Client: The target is fungal cofilin, an actin-binding protein: MSSGVAVNDECIQLYEELKIRKKYKYIIFKLNDTNSEIIVEKSAETADYDDFLAQLPADEPRYAVYDFDYEKGGEGKRSKITFYAWVPDTSKVRHKMVYASSKDALRRNLVGIAIEVQGTDSSEVDYETVLDKANRSA

The starting design is a 68-residue minibinder: QFPSYTEAEIVDMANNGRSFPPTAKRAFLRYFARAIEVVNGGKAVDLAEFDREVSEEFKDDEEAYRAQ

Where do they meet?

Consultant: Mainly along the cofilin helix bearing Val93, Arg94, Lys96, Met97, Ala100 and Ser101. The binder's second and third helices lay mostly hydrophobic side chains against it, while the binder's Asp61 and Lys43 form salt bridges with cofilin's Arg94 and Glu124. All structures and outcomes here come from computation, not measurement. Each mutant is compared with the parent sequence, meaning the best design so far.

Client: What does Phe50Met do? The binder's Phe50, in helix 3, rests against cofilin's Val93 and Met97.

Consultant: It is predicted to diminish binding. Met50 finds no lasting contact, and the binder's Ala35 leaves cofilin's Ala100, although its Glu57 gains contacts nearby. A broad, rigid ring probably covers this patch better than a flexible chain. Phe50 stays.

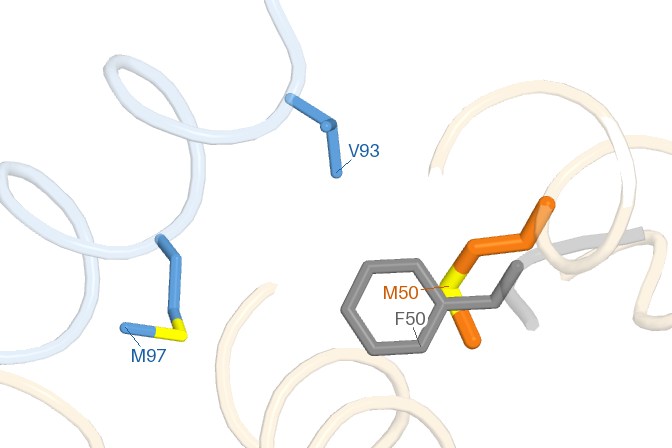
Phe50Met beside cofilin's Val93 and Met97, with the old side chain gray, the new one orange and target residues blue. Here and below, any dashes link polar atoms that lie close in one sampled model; the description keeps to bonds found in a majority of the models.

Client: And Pro21Asp, at a loop position with no stable target contact?

Consultant: The modelled interface improves, so Asp21 joins the parent sequence. It makes no stable contact either. An effect on the loop's shape is possible, but the contacts offer no explanation.

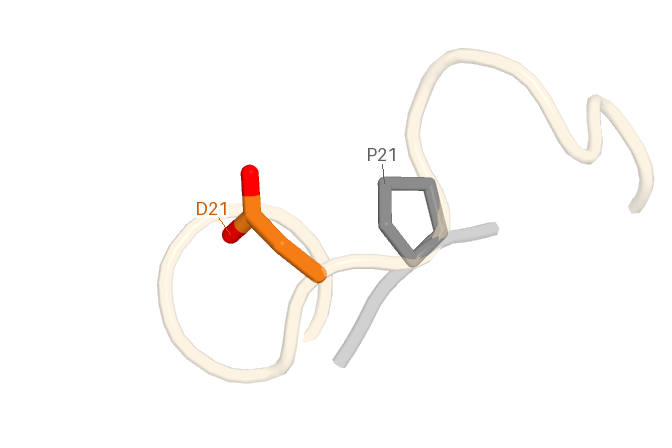
Pro21Asp, with the old binder overlaid on the new pose and no target residue close enough to draw.

Client: How about Pro3Lys with Tyr65Phe? Pro3, in the N-terminal loop, grazes cofilin's Ser101, while Tyr65 in helix 3 has no steady partner.

Consultant: Predicted affinity increases, and both are kept. Lys3 hydrogen-bonds to cofilin's Ser3, Phe65 stays out of contact, and the binder's Tyr31 lets go of cofilin's Ser101. The new bond may help, since proline has no donor to offer, but neither change is tested alone.

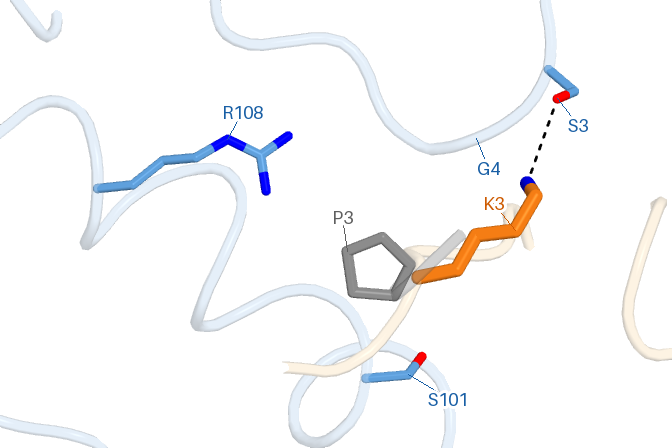
Pro3Lys with cofilin's Ser3, Gly4, Ser101 and Arg108.

Client: In helix 2, Ile36 leans on cofilin's Lys96. What happens with Ile36Phe?

Consultant: This mutant is far less likely to bind, by the model, and cannot be placed on cofilin with confidence. The site may need isoleucine's particular shape, which a large flat ring cannot supply. Ile36 remains.

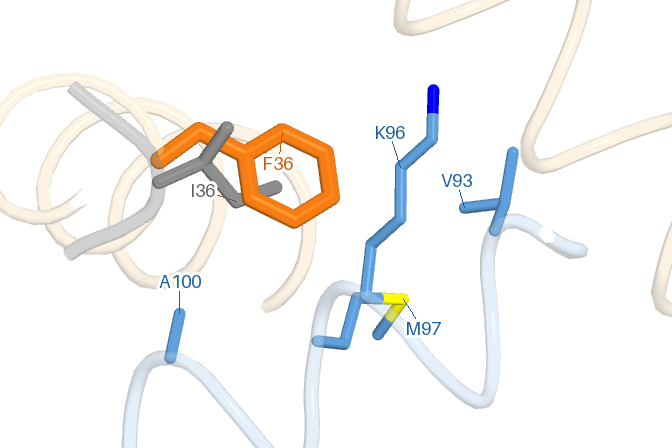
Ile36Phe with cofilin's Val93, Lys96, Met97 and Ala100.

Client: Take Thr6Tyr, Val54Leu and Asp61Glu. The loop residue Thr6 nestles against cofilin's Gly4, Val5 and Ser36. In helix 3, Val54 brushes cofilin's Val93 and Met97, and Asp61 pairs with its Arg94.

Consultant: The modelled interface deteriorates sharply, and all three are dropped. Leu54 packs more fully and Glu61 keeps the salt bridge, but the binder shifts. Tyr6 loses its partners, and the binder's Phe2 and Ser4 lose hydrogen bonds to cofilin's Asp104 and Val5. Tyrosine may be too bulky here, though the blame cannot be separated.

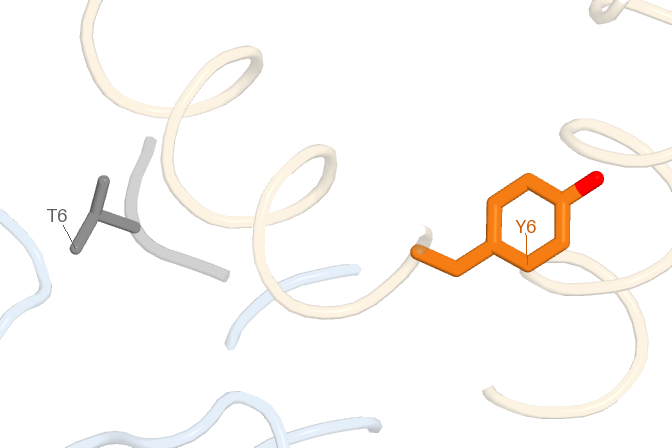
Thr6Tyr, with the old binder overlaid on the new pose and no target residue near enough to show.

Client: What of Val11Leu, Glu53Met and Phe58Leu? Val11 in helix 1 skims cofilin's Arg94. In helix 3, Glu53 meets cofilin's Val93, and Phe58 lies against its Arg94 and Met97.

Consultant: The set is predicted to be strongly deleterious and is discarded. No reliable binding arrangement emerges. Losing the ring at 58 could uncover hydrophobic surface, but either other change might contribute.

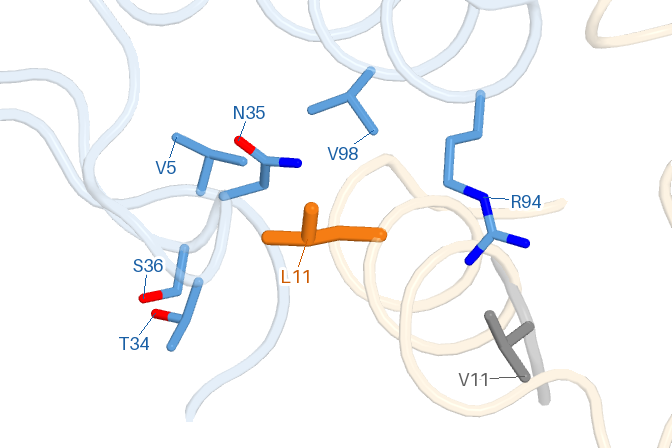
Val11Leu overlaid on the parent's pose, near cofilin residues including Asn35, Arg94 and Val98.

Client: Consider Glu7Gln, Ala14Tyr and Asp61Glu. In helix 1, Glu7 hydrogen-bonds to cofilin's Asn35 and pairs with its Arg94, while Ala14 now has no steady contact. Asp61 also pairs with Arg94.

Consultant: Together they are predicted to boost binding and are carried forward. Gln7 trades the salt bridge for a hydrogen bond and adds a backbone-to-backbone bond with cofilin's Asn35, which may steady the helix's start. Tyr14 finds no partner, and Glu61 keeps its bridge. No single change earns the credit, but Glu61 is evidently tolerable.

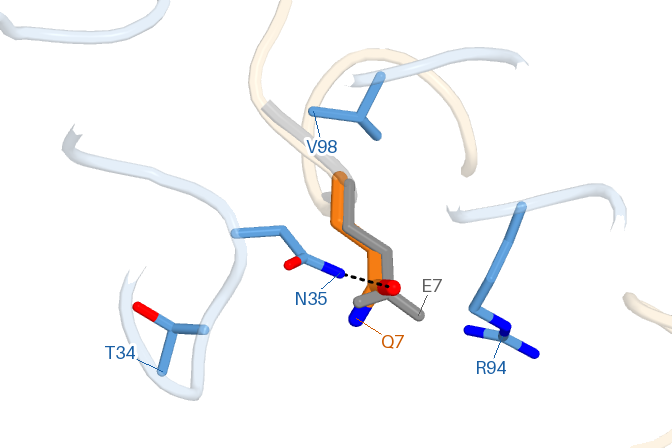
Glu7Gln with cofilin's Thr34, Asn35, Arg94 and Val98.

Client: What about Gln7Glu, Thr23Ala and Ser55Val? Gln7 holds cofilin's Asn35 and Arg94, whereas Thr23 in helix 2 and Ser55 in helix 3 have no lasting target contacts.

Consultant: This mutant is more likely to bind, by the model, and becomes the parent sequence. Glu7 restores the salt bridge and retains the backbone bond, so that bond does not require glutamine. Ala23 and Val55 remain off the interface. Having both interactions at position 7 plausibly helps, as might alanine's preference for helices.

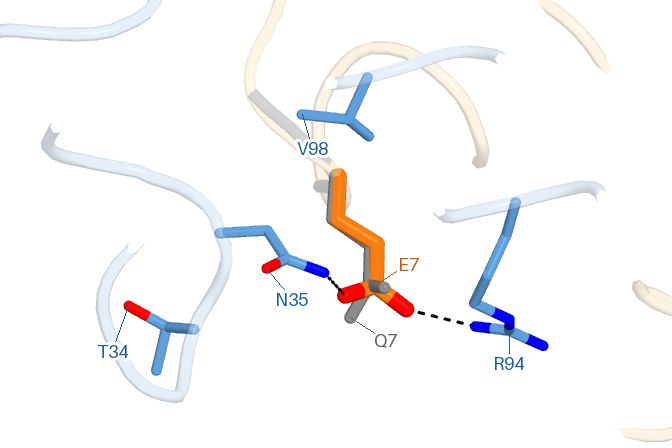
Gln7Glu with cofilin's Thr34, Asn35, Arg94 and Val98.

Client: The loop residue Tyr5 lightly touches cofilin's Gly4, Val5, Val98, Ser101 and Ser102. How does Tyr5Leu fare?

Consultant: Predicted affinity decreases, so Tyr5 stays. Leucine makes the same glancing contacts, leaving the cause unclear. Perhaps the ring fills the space better or supports the loop.

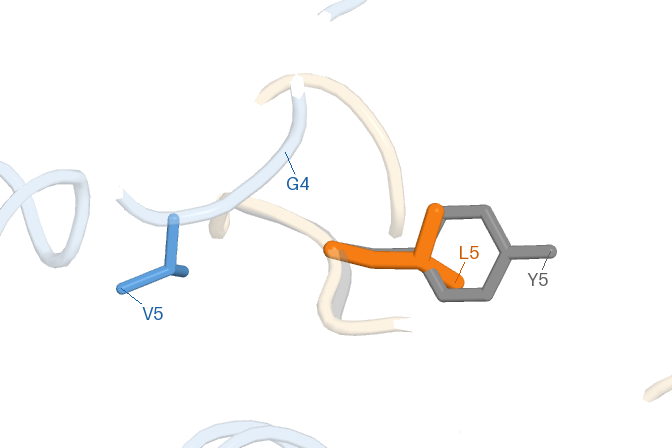
Tyr5Leu beside cofilin's Gly4 and Val5.

Client: And Lys25Tyr, at a helix 2 position without a steady target partner?

Consultant: It is predicted to be beneficial and is retained. Tyr25 has no such partner either, so any benefit is presumably indirect, perhaps through the binder's own packing.

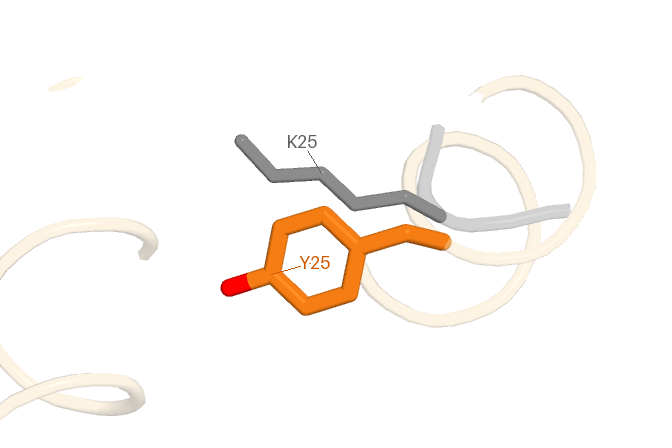
Lys25Tyr, with no target residue close enough to draw.

Client: Suppose we combine Phe2Gln, Asn40His and Glu57Lys. The loop's Phe2 contacts cofilin's Ser101 and Asp104, and Asn40 in helix 2 grazes its Thr120. Glu57 in helix 3 rests on cofilin's Val93 and grips its Arg94 with a salt bridge and a backbone hydrogen bond.

Consultant: Predicted affinity decreases steeply, and the model settles on no trustworthy complex. Lysine would put positive charge beside that arginine, and glutamine removes an aromatic contact. Both are suspects, but neither is isolated. None of the three is kept.

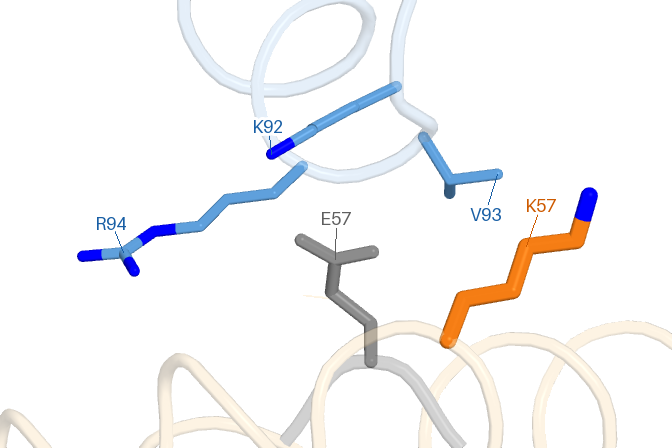
Glu57Lys with cofilin's Lys92, Val93 and Arg94.

Client: What about Asn16Arg and Ser19Leu in helix 1, plus Arg30Glu in helix 2? None of these positions steadily touches cofilin.

Consultant: They are predicted to diminish binding greatly, and the parent sequence stands. The new side chains also miss the target. The binder's Tyr31 regains cofilin's Ser101, but its Phe2 loses Ser101 and Asp104, and its Ser4 loses the hydrogen bond to cofilin's Val5. The changes may disturb the fold that positions this loop.

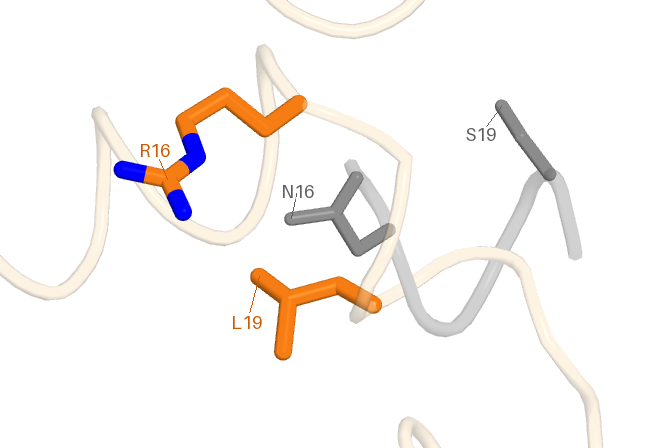
Asn16Arg and Ser19Leu, with the old binder overlaid on the new pose and no target residue within drawing range.

Client: How do Ser4Leu, Val39Tyr and Glu61Trp do? The loop's Ser4 hydrogen-bonds to cofilin's Val5 backbone and touches its Ser102. Val39 in helix 2 sits among cofilin's Ala85, Val87, Ala100 and Lys103, and Glu61 pairs with its Arg94.

Consultant: The modelled interface deteriorates badly, so these are set aside. Leu4 cannot make serine's hydrogen bond, and Trp61 contacts the arginine without balancing its charge. Tyr39 reaches cofilin's Tyr63 and Tyr99 but leaves Val87, while the binder's Phe2, Phe32 and Ala35 lose contacts. Added bulk probably fails to repay the lost polar bonds and fit.

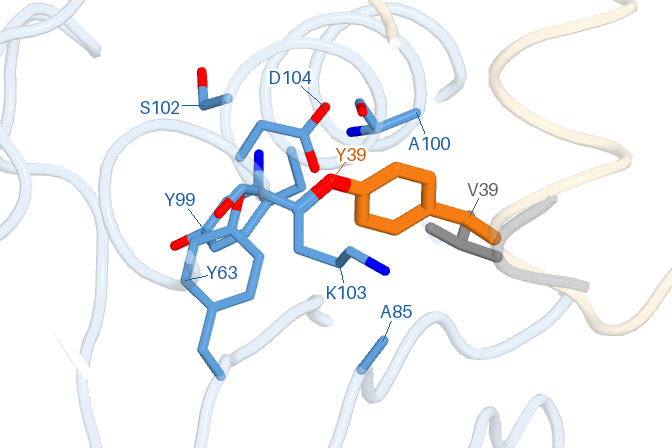
Val39Tyr among cofilin residues including Tyr63, Ala85, Tyr99, Ala100 and Lys103.

Client: Back at Ile36, which rests on cofilin's Lys96, what does Ile36Leu do?

Consultant: It is predicted to be strongly deleterious, so Ile36 stays. Leu36 adds contacts with cofilin's Met97 and Ala100, while the binder's Glu7 loses packing against cofilin's Asn35. More contacts need not mean a better fit. Taken with the phenylalanine result, this suggests that isoleucine's branching near the backbone matters.

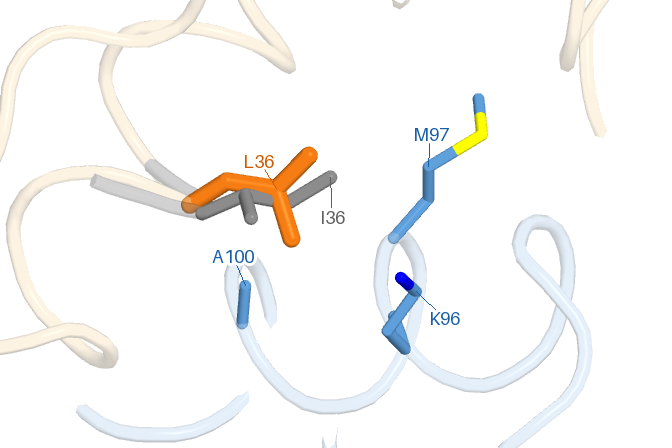
Ile36Leu with cofilin's Lys96, Met97 and Ala100.

Client: And Phe32Ile, Glu53Lys and Glu61Lys? Phe32 in helix 2 spans cofilin's Met97 and Ser101, Glu53 now only brushes its Val93, and Glu61 pairs with its Arg94.

Consultant: That mutant is less likely to bind, by the model, and is not adopted. Lys53 packs against cofilin's Val93, but Ile32 reaches only Met97, and Lys61 loses the salt bridge. The binder's Phe2 and Ala35 also leave cofilin's Ser101. Reduced coverage and reversed charge could both contribute.

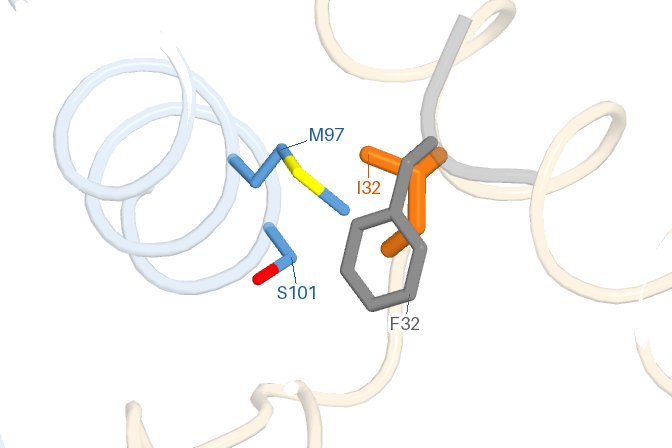
Phe32Ile beside cofilin's Met97 and Ser101.

Client: What happens with Lys3Arg and Phe58Met? Lys3 now just skims cofilin's Ser3, Gly4 and Ser101, while Phe58 covers its Arg94 and Met97.

Consultant: Predicted affinity decreases dramatically, with no dependable placement, and neither is kept. This echoes the mutant containing Phe58Leu, hinting that the ring matters, although position 58 is never changed alone.

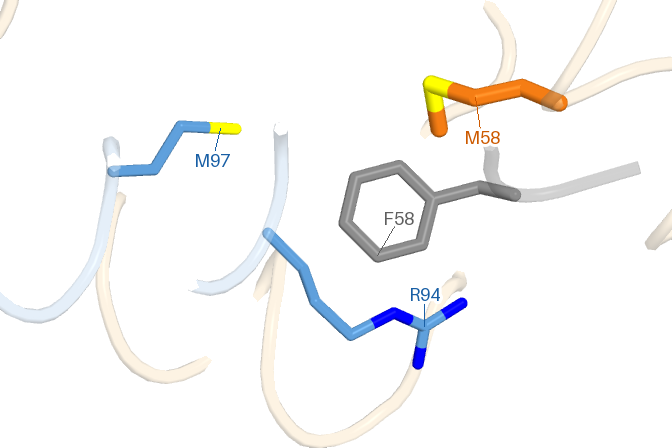
Phe58Met overlaid on the parent's pose, beside cofilin's Arg94 and Met97.

Client: Val54 makes only light contact with cofilin's Val93 and Met97. What about Val54Ala?

Consultant: The mutant is much less likely to bind, by the model, and its position on cofilin becomes uncertain. Valine probably fills space that supports the neighboring binder side chains, so light contact need not make a residue dispensable. Val54 remains.

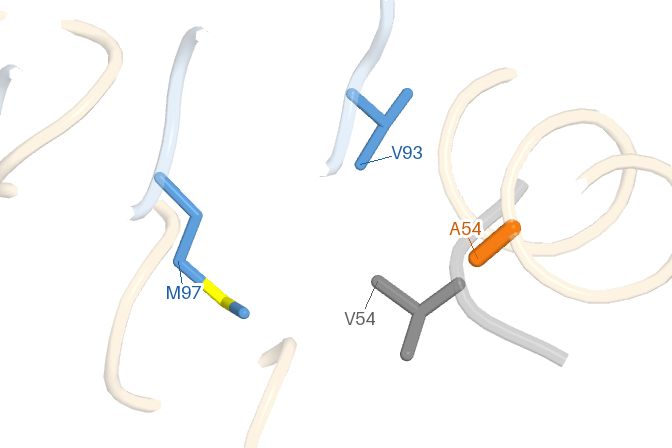
Val54Ala with cofilin's Val93 and Met97.

Client: At the binder's tip, Gln1 lies against cofilin's Asp104. What does Gln1Arg do?

Consultant: It is predicted to be neutral, and Gln1 stays. Arg1 makes the same contact without a salt bridge, perhaps because a chain end is too mobile to hold one.

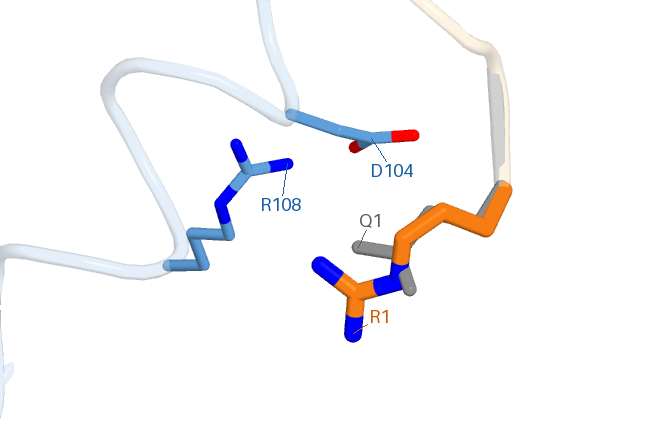
Gln1Arg near cofilin's Asp104 and Arg108.

Client: Which design comes out best?

Consultant: The parent sequence reached with Lys25Tyr: QFKSYTEAEIVDMYNNGRSFDPAAYRAFLRYFARAIEVVNGGKAVDLAEFDREVVEEFKDEEEAFRAQ

It carries Pro3Lys, Ala14Tyr, Pro21Asp, Thr23Ala, Lys25Tyr, Ser55Val, Asp61Glu and Tyr65Phe. Its interface is confidently modelled, and it is predicted to bind far better than the starting design.

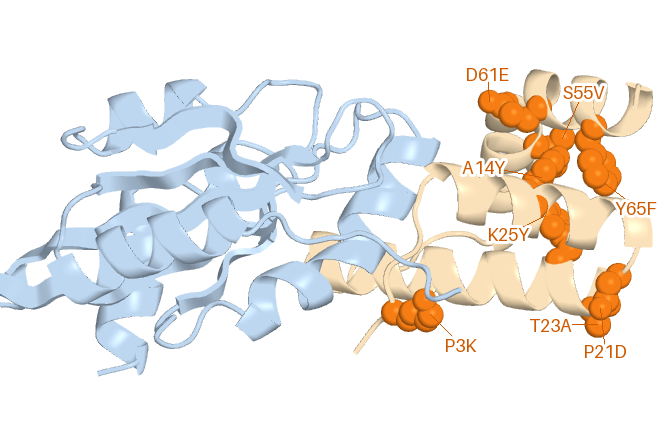
The final complex, with cofilin pale blue, the binder pale orange and side chains that differ from the start as orange spheres.

Client: So what does this target want?

Consultant: The predictions favor a closely fitted hydrophobic face over cofilin's Val93 to Ala100, with phenylalanines at binder positions 32, 50 and 58, isoleucine at 36 and valines at 39 and 54. They favor acidic side chains at 7, 57 and 61 around cofilin's Arg94. At the edges, the best design keeps Lys43 against cofilin's Glu124, and an N-terminal loop with aromatic Phe2 and Tyr5 and small, polar Ser4 and Thr6.

Single changes support the choices at 5, 36, 50 and 54 most directly; the rest are inferred from combinations or contacts. The predictions disfavor reshaping the hydrophobic face, enlarging the small contact residues and putting positive charge near cofilin's Arg94. Most retained changes lie outside the interface, yet changes there can also diminish predicted binding, so those positions deserve care too.